Researcher: This site poses an awkward chemical problem. The target shows the binder a helical surface crowded with lysines and glutamines, with only small greasy patches between them. How does an antibody hold something that charged and polar without burying charges it can't pair?

Modeller: That is the question to carry through every change. The target is the PadR N-terminal domain-containing protein, a transcription regulator from Bacillales. Everything here is computed, not measured: the complexes are predicted structures, and each variant is judged on how good its modelled interface looks.

Target sequence: MSIRSQLLKGILDGCVLAVIEKEPVYGYILSKKLQQIGLQEISEGTLYPVLLRLQKNGWIHGEMRPSDSGPSRKYYELTEKGKSALDEITTEWQQIAAPVQLLLKGRSEDA

Starting antibody, VH and VL: VH: QVQLQQPGADLVRPGVSVKLSCKASGYDFEDYNMNWVKQRPGQGLEWIGMIIPFLSLTRLSQKFKDKATLTVDKSSSTAYMQLSSPTSEDSAVYYCARQHFDTRGLDYWGQGTLVTVSA VL: DIVLTQSPASLTVSLGQRATISCRASKSFDNVGNIYLEWYQQKPGQPPKLLIYRVSNLESGIPARFSGSGSRTDFTLTINPVEADDVATYYCQQFSGLLATFGGGTKLEIK

Predicted structure:
Amino acid sequence: MSIRSQLLKGILDGCVLAVIEKEPVYGYILSKKLQQIGLQEISEGTLYPVLLRLQKNGWIHGEMRPSDSGPSRKYYELTEKGKSALDEITTEWQQIAAPVQLLLKGRSEDA
Amino acid sequence: QVQLQQPGADLVRPGVSVKLSCKASGYDFEDYNMNWVKQRPGQGLEWIGMIIPFLSLTRLSQKFKDKATLTVDKSSSTAYMQLSSPTSEDSAVYYCARQHFDTRGLDYWGQGTLVTVSA
Amino acid sequence: DIVLTQSPASLTVSLGQRATISCRASKSFDNVGNIYLEWYQQKPGQPPKLLIYRVSNLESGIPARFSGSGSRTDFTLTINPVEADDVATYYCQQFSGLLATFGGGTKLEIK
């Protein structure tokens, strides 16, 4: 497991939920959007276990939806439990992020 | 086929903000970041910044933080860059360019808009 | 910001010879084993055109006589053999931390 993956382990569920909150997505598009914001290690294969866990927790629900011209695809949406989980993750992250950034930012400015 | 359509030229009076457009077609607009690049006559490429359309989230180089504002209209698949308080230093060609989500290469470019700030 | 320094600023070679263009970064920008270092070709009056992505990967439609190499902070674009159509300015670009910078450019001429 890479250092980046270890750092993301505690927040990846929140990242996935946050993307799904913006719009219902299926696995390929989810991977694409996470990479688009700079989370490059998050491939579709990395996301599959996360999606299974979020479904098992009852935080997301997969639903087959028709496409305009192709086969139906499994889109994910947040449940009410998932919205609550995302709110909690967001609150806790906001409390952690500032002190962590303060501590780690000073290292590069002194070098 | 992927296309980024920019107006060819824009004549701008000093101090009057200008808004440049880049209309995207041939791909899912929200799935790729849009970048803006400046090039003064006879000079090199300068990265201005980019916008992540599905979040409307922008990142700007430090040099352009107070000069450029990046926005999108998702419904028309159009990216915009506004230049505030233009001076002769802002006379340049401005490109929009699509960033591939995986490779990070700027794989498709607009033809550029030549902005001329009149004296 | 990561500064990219290209050398030489201009280069004159004979048809059929090898051209080598250097790009040196002020610090490394490895992102989980990916180095987002790209090369672009620009002819007068045209937008830049992507040649190479992620150090060494040839973009679709680009002739195999273009190649990229390098690691850490030192990168090279090689054109071998040089053809008349290669008269242009070449730029390296890096992407890291959701920010990008370009090198200063290298003008290639044929004698």

Researcher: Where does the starting antibody touch it?

Modeller: Numbering runs sequentially along each chain. In the model, VH Asp31 pairs with the target's Lys32 and Lys33, and VH Asn33 hydrogen-bonds to target Gln36. VH Phe54 covers target Lys33, Gln36 and Ile37, while VH Phe101 lies on Lys32, Gln35 and Gln36. VH Arg104 bonds to the backbone of Gln35 and Gln36. On the light chain, VL Asn31 and Val32 meet target Arg4, VL Tyr36 meets Gln40, and VL Leu98 rests on Ile37.

Researcher: The first trial changes three VH residues: D31F, N33K and L55F. Do they help, hurt, or do neither?

Modeller: They hurt, by a large predicted margin, so the starting design stays the current lead. The model no longer settles on a pose, so there are no new contacts to read. What is at stake is clear, though: Asp31's salt bridges, Asn33's bonds to Gln36 and Leu55's contact with Lys22. N33K also brings a positive charge to a lysine-rich surface, which probably doesn't help, but the three changes can't be separated.

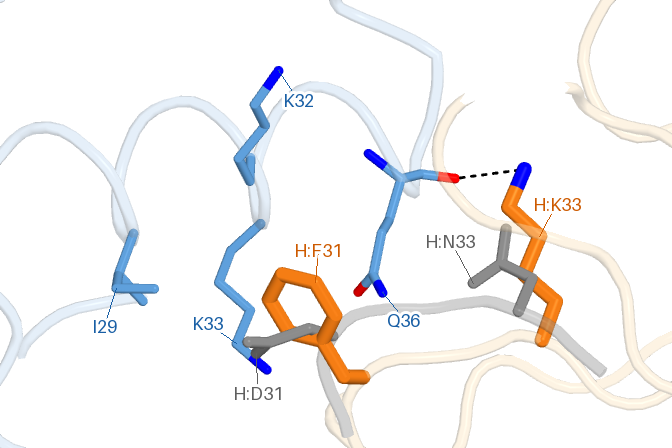
VH D31F and N33K beside target Ile29, Lys32, Lys33 and Gln36, with the old side chains in gray, the new ones in orange and the target's residues in blue. Throughout, dashed lines are the polar contacts of just the one model drawn; the text follows the consensus of the predictions, so the two can differ.

Researcher: Against the same lead, take VH Y32H, F54V and F101Y. Is recognition of the target compromised?

Modeller: Yes, badly, according to the prediction, and the lead is unchanged. Again no reliable pose emerges. Before the change, Phe54 and Phe101 cover much of the target's Lys33, Gln36, Ile37, Lys32 and Gln35, while Tyr32 makes only light contact. Val54 is much smaller than Phe and can cover less, a plausible part of the loss, though the trial doesn't isolate it.

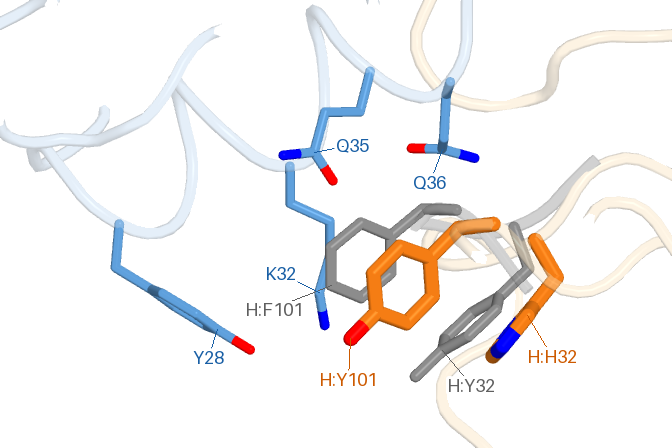
VH Y32H and F101Y near target Tyr28, Lys32, Gln35 and Gln36.

Researcher: Next, VH F54W with R104Y. Does the pair improve binding?

Modeller: Yes, it is predicted to bind better, and both changes enter the current lead. Trp54 now lies on target Val19, Lys22 and Lys33, where Phe54 sat on Lys33, Gln36 and Ile37. Tyr104 keeps a bond to the backbone of Gln35 and adds a bond and packing at Gln40. Some contacts go: Asp31 loses its salt bridge to Lys33, for instance. A plausible reason for the gain is that two aromatic side chains can cover both greasy and polar neighbours, and one positive charge leaves a positive site. Which change matters more is unknown.

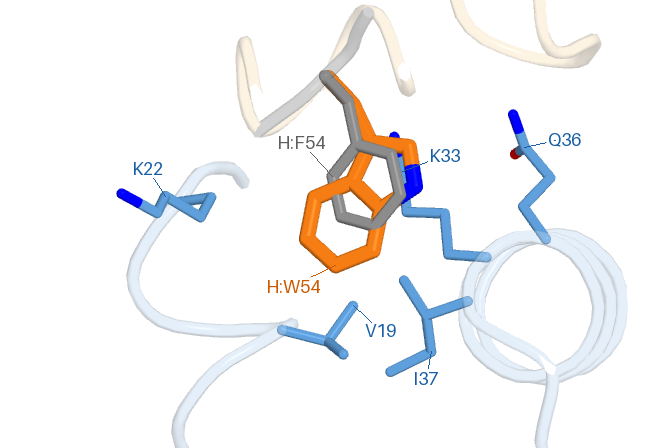
VH F54W over target Val19, Lys22, Lys33, Gln36 and Ile37.

Researcher: On that lead, VH Y32F and L55I go in with VL V32A. Does this variant represent an improvement?

Modeller: No; predicted binding is neither better nor worse, so the lead stands. VH Phe32 touches target Gln36 as lightly as Tyr32 did. Ile55 sits a little more firmly on Lys22, while VL Ala32 loses most of Val32's packing on Arg4. These are small shifts at the edge of the interface, which fits a tie.

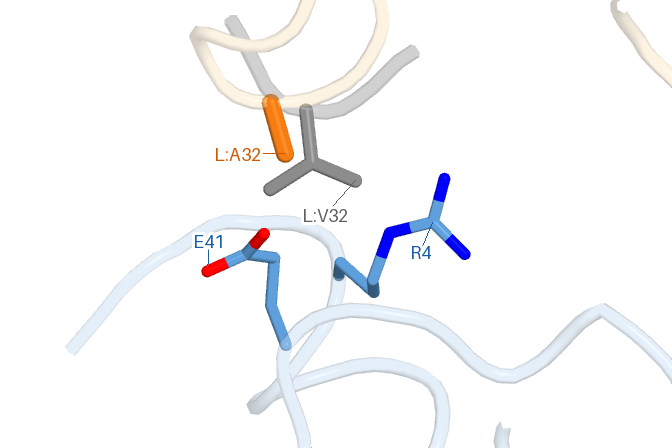
VL V32A beside target Arg4 and Glu41.

Researcher: Claim: the variant with VH D31L, W54Y and D102L binds about as well as the current lead. True or false?

Modeller: True, as far as the prediction can tell, and nothing is carried forward. Leu31 gives up the salt bridge to Lys32 but packs on Ile29, Lys32 and Lys33. Tyr54 still covers Val19 and Lys33, reaching Gln36 and Ile37 as well. Leu102 trades a backbone bond to Gln40 for packing on Gln35. Gains and losses seem to cancel, and Leu31 shows that greasy contact can stand where a charge pair was.

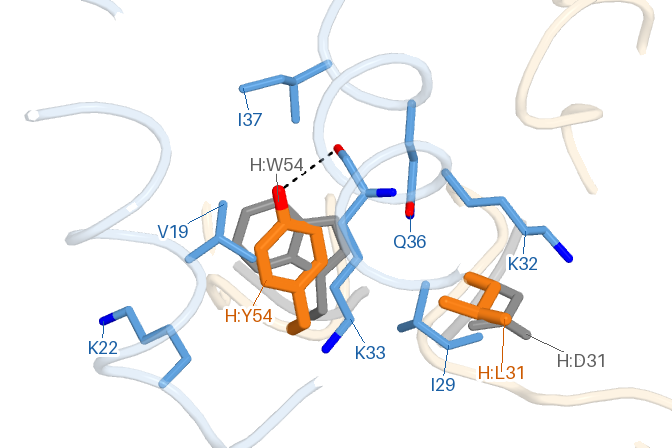
VH W54Y and D31L among target Val19, Lys22, Ile29, Lys32, Lys33, Gln36 and Ile37.

Researcher: D31L returns, now with VH F101P and D102E. Helps, hurts, or neutral?

Modeller: Helps, on the prediction, and all three changes join the current lead. Leu31 packs on target Ile29 and Lys33. Pro101 keeps contact with Lys32 but drops Gln35. Glu102 forms a salt bridge with Lys32 and keeps the backbone bond to Gln40, and Trp54 gains a bond to Gln36. One reading is that the negative charge facing Lys32 has moved from position 31 to position 102, freeing 31 for greasy contact. The trial can't say how much each change gives.

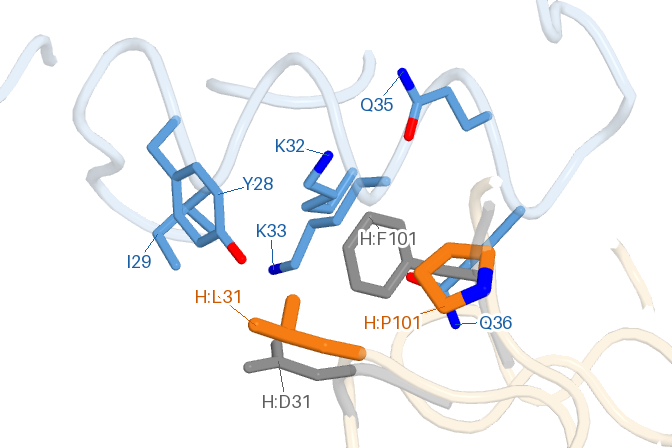
VH F101P and D31L near target Tyr28, Ile29, Lys32, Lys33, Gln35 and Gln36.

Researcher: Now VH I52M and L55V with VL Y36F. Does that compromise recognition?

Modeller: Yes, the variant is predicted to bind worse, and the lead stays put. VH Met52 keeps target Ile37 but leaves Gln36, and Val55 barely reaches Lys22. VL Phe36 still packs on Gln40. Elsewhere, Trp54 loses its bond to Gln36 and Tyr104 its bond to Gln40. Lost polar contacts probably contribute, though no single change can be blamed.

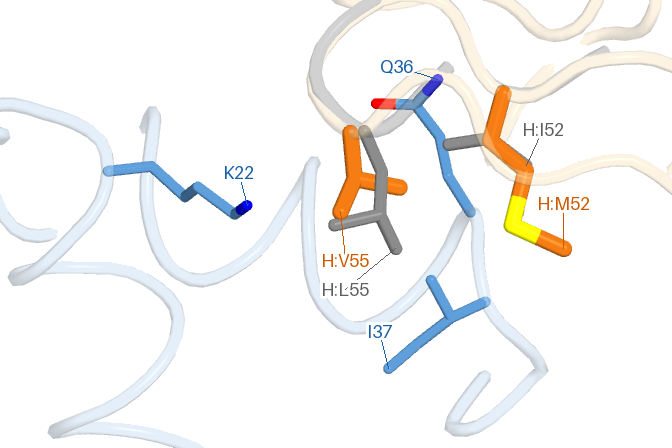
VH I52M and L55V by target Lys22, Gln36 and Ile37.

Researcher: VH L31S, with VL V32Q and L98Y: does the set improve binding?

Modeller: No, it makes predicted binding much worse, and the lead is kept. VH Ser31 only brushes target Ile29 and Gln36, where Leu31 packed on Ile29 and Lys33. VL Gln32 still lies on Arg4, and VL Tyr98 even adds a bond to the backbone of Ile37. The small, polar Ser31 is the visible loss, but it looks modest beside so large a drop, so the contacts don't fully explain it.

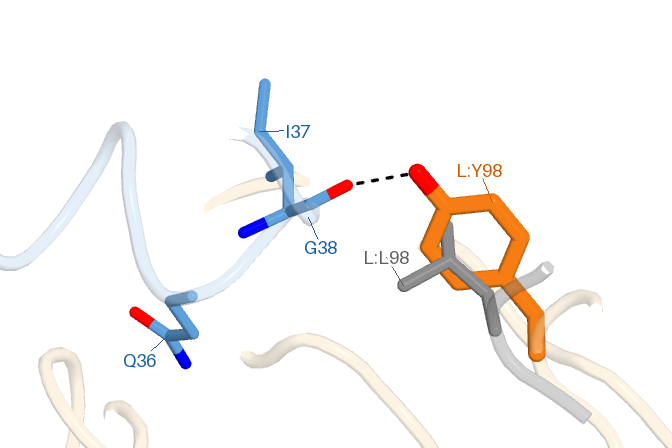
VL L98Y at target Gln36, Ile37 and Gly38.

Researcher: Take VH P101R and VL N31G. Is this variant an improvement?

Modeller: No, a predicted regression, and the lead is unchanged. VH Arg101 packs on target Lys32 and Gln36 but sets its positive charge close to that of Lys32, while Glu102 loses its packing there. VL Gly31 has no side chain to replace Asn31's bond to Arg4. Charge repulsion and the lost bond are both reasonable suspects.

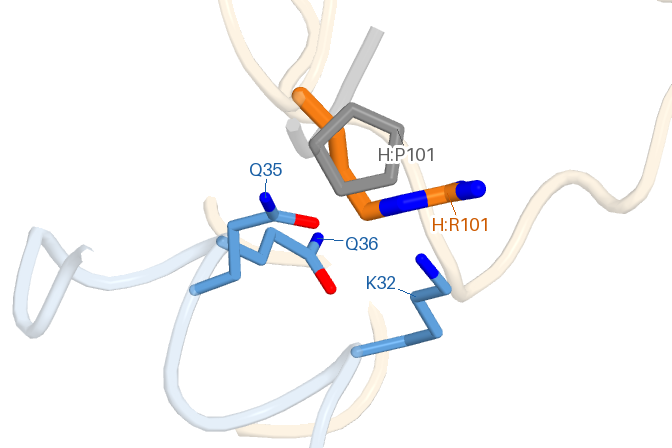
VH P101R facing target Lys32, Gln35 and Gln36.

Researcher: Claim: VH W54Q and Y104N with VL Y36N bind about as well as the current lead. True or false?

Modeller: False; the variant is predicted to bind far worse, and the lead holds. No dependable pose comes out. Three aromatic residues become smaller polar ones at once, removing the surfaces that cover target Val19, Lys33 and Gln40. That loss of coverage is the likeliest reason, without showing which position counts most.

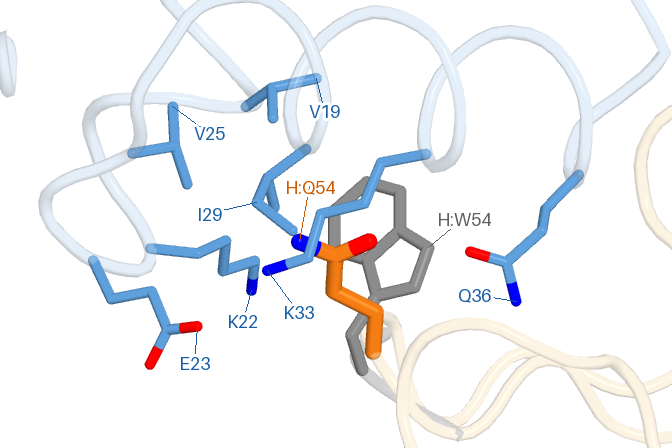
VH W54Q, laid onto the earlier design's pose, near target Val19, Lys22, Glu23, Val25, Ile29, Lys33 and Gln36.

Researcher: Two greasy swaps next, VH L31V and VL L98F. Do they help, hurt, or neither?

Modeller: They hurt, and the predicted drop is large; the lead remains. Yet VH Val31 still packs on target Ile29, Lys32 and Lys33, and VL Phe98 still packs on Ile37. The losses lie elsewhere: VH Ile52 leaves Gln36, Glu102 leaves Lys32, and VL Asn31 loses its bond to Arg4. The new side chains may shift the fit, but the contacts don't settle why the fall is so steep.

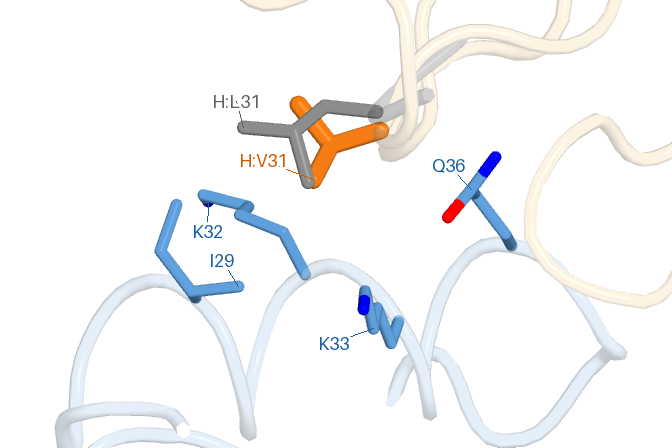
VH L31V beside target Ile29, Lys32, Lys33 and Gln36.

Researcher: VH H100E and Y104T, together with VL Y36A. Is recognition compromised?

Modeller: No, recognition is predicted to improve, and all three changes are carried forward. VH His100 had no steady contact; Glu100 makes a salt bridge with target Lys32. Glu102 moves off Lys32 and onto Gln35. Thr104 keeps only its packing on Gln40, and VL Ala36 touches nothing steadily. The new charge pair is the clearest gain, so it is the likely source, though the trial doesn't prove it.

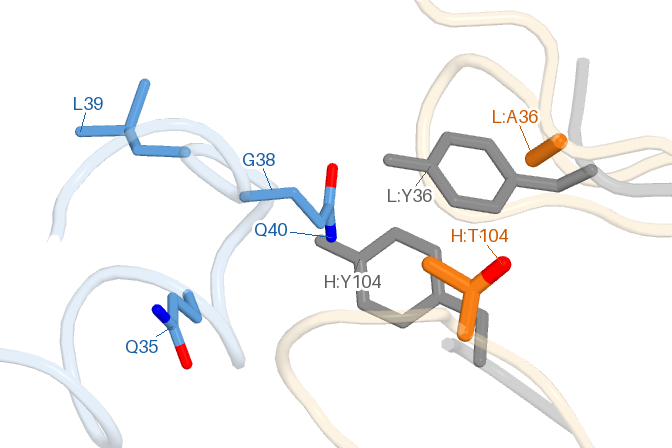
VH Y104T and VL Y36A around target Gln35, Gly38, Leu39 and Gln40.

Researcher: On the new lead, VH I52L and VL N31Q. Do they improve binding?

Modeller: No, they make predicted binding worse, and the lead is kept. VH Leu52 touches the same target residues as Ile52, Gln36 and Ile37. VL Gln31 barely reaches Arg4, where Asn31 packed against it. The weakened Arg4 contact is the only visible loss, so it is a tentative explanation.

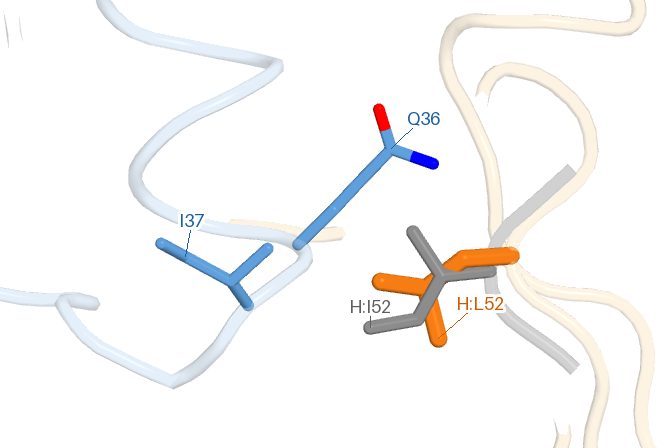
VH I52L against target Gln36 and Ile37.

Researcher: Finally, VH T104Y brings tyrosine back, alongside VL V32G. Does this represent an improvement?

Modeller: No; predicted binding is neither better nor worse, and the lead stays. VH Tyr104 regains its bond to the backbone of target Gln35 and still packs on Gln40, but Glu102 leaves Gln35. VL Gly32 swaps a faint touch on Ser2 for one on Arg4. The trades appear to balance.

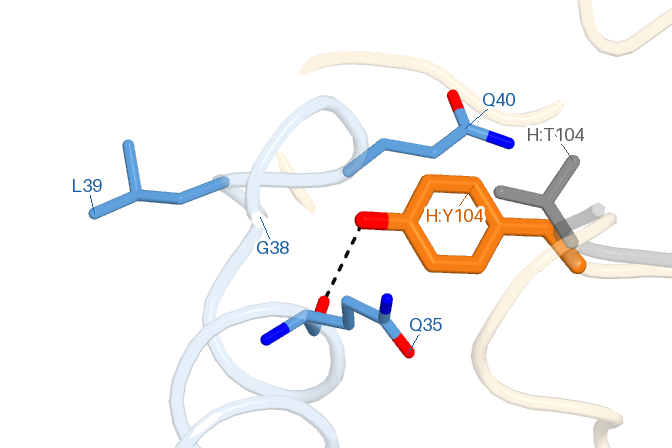
VH T104Y near target Gln35, Gly38, Leu39 and Gln40.

Researcher: So which design ends up best?

Modeller: The one from the trial of H100E, Y104T and VL Y36A. Relative to the start it carries VH D31L, F54W, H100E, F101P, D102E and R104T, plus VL Y36A, and it is predicted to be far better than the starting antibody.

Final design, VH and VL: VH: QVQLQQPGADLVRPGVSVKLSCKASGYDFELYNMNWVKQRPGQGLEWIGMIIPWLSLTRLSQKFKDKATLTVDKSSSTAYMQLSSPTSEDSAVYYCARQEPETTGLDYWGQGTLVTVSA VL: DIVLTQSPASLTVSLGQRATISCRASKSFDNVGNIALEWYQQKPGQPPKLLIYRVSNLESGIPARFSGSGSRTDFTLTINPVEADDVATYYCQQFSGLLATFGGGTKLEIK

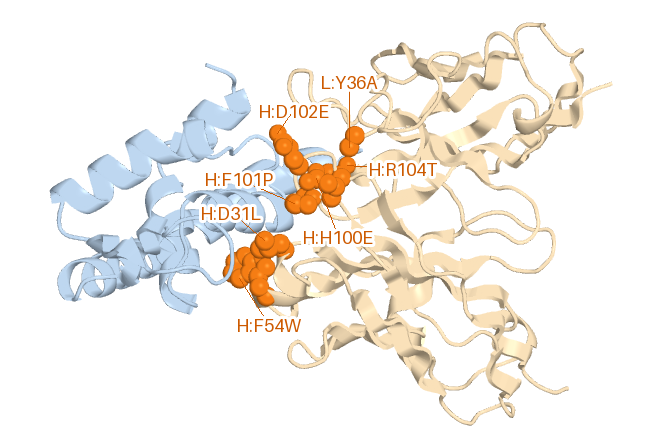
The whole final complex, with the target in pale blue, the binder in pale orange and the side chains that differ from the start as orange spheres.

Researcher: What does this target want from a binder?

Modeller: The predictions favor a broad aromatic at VH 54, over target Val19, Lys22 and Lys33. Trp serves best so far and Tyr appears in a tie, while Val and Gln appear only in variants that collapse. They favor Leu at VH 31, against Ile29 and Lys33; Ser and Val there coincide with large losses, but VL Leu98 changed both times too, so keep both leucines.

Researcher: And the charges?

Modeller: Put acids where they can meet Lys32: Glu at VH 100, with Glu at 102 beside it. Avoid adding positive charge; N33K and P101R both sit in losing variants, though never alone. Keep VH Asn33 for Gln36, VH Ile52 for Gln36 and Ile37, and VL Asn31 for Arg4, since every variant that changes one of them does worse, always in company. VH 104 accepts Tyr or Thr against Gln40, and VL 32 tolerates Ala or Gly. VL 36 needs no contact at all, as Ala sits there in the best design. In short, cover the greasy patches, pair the lysines with acids, and treat any lesson from a bundled trial as provisional.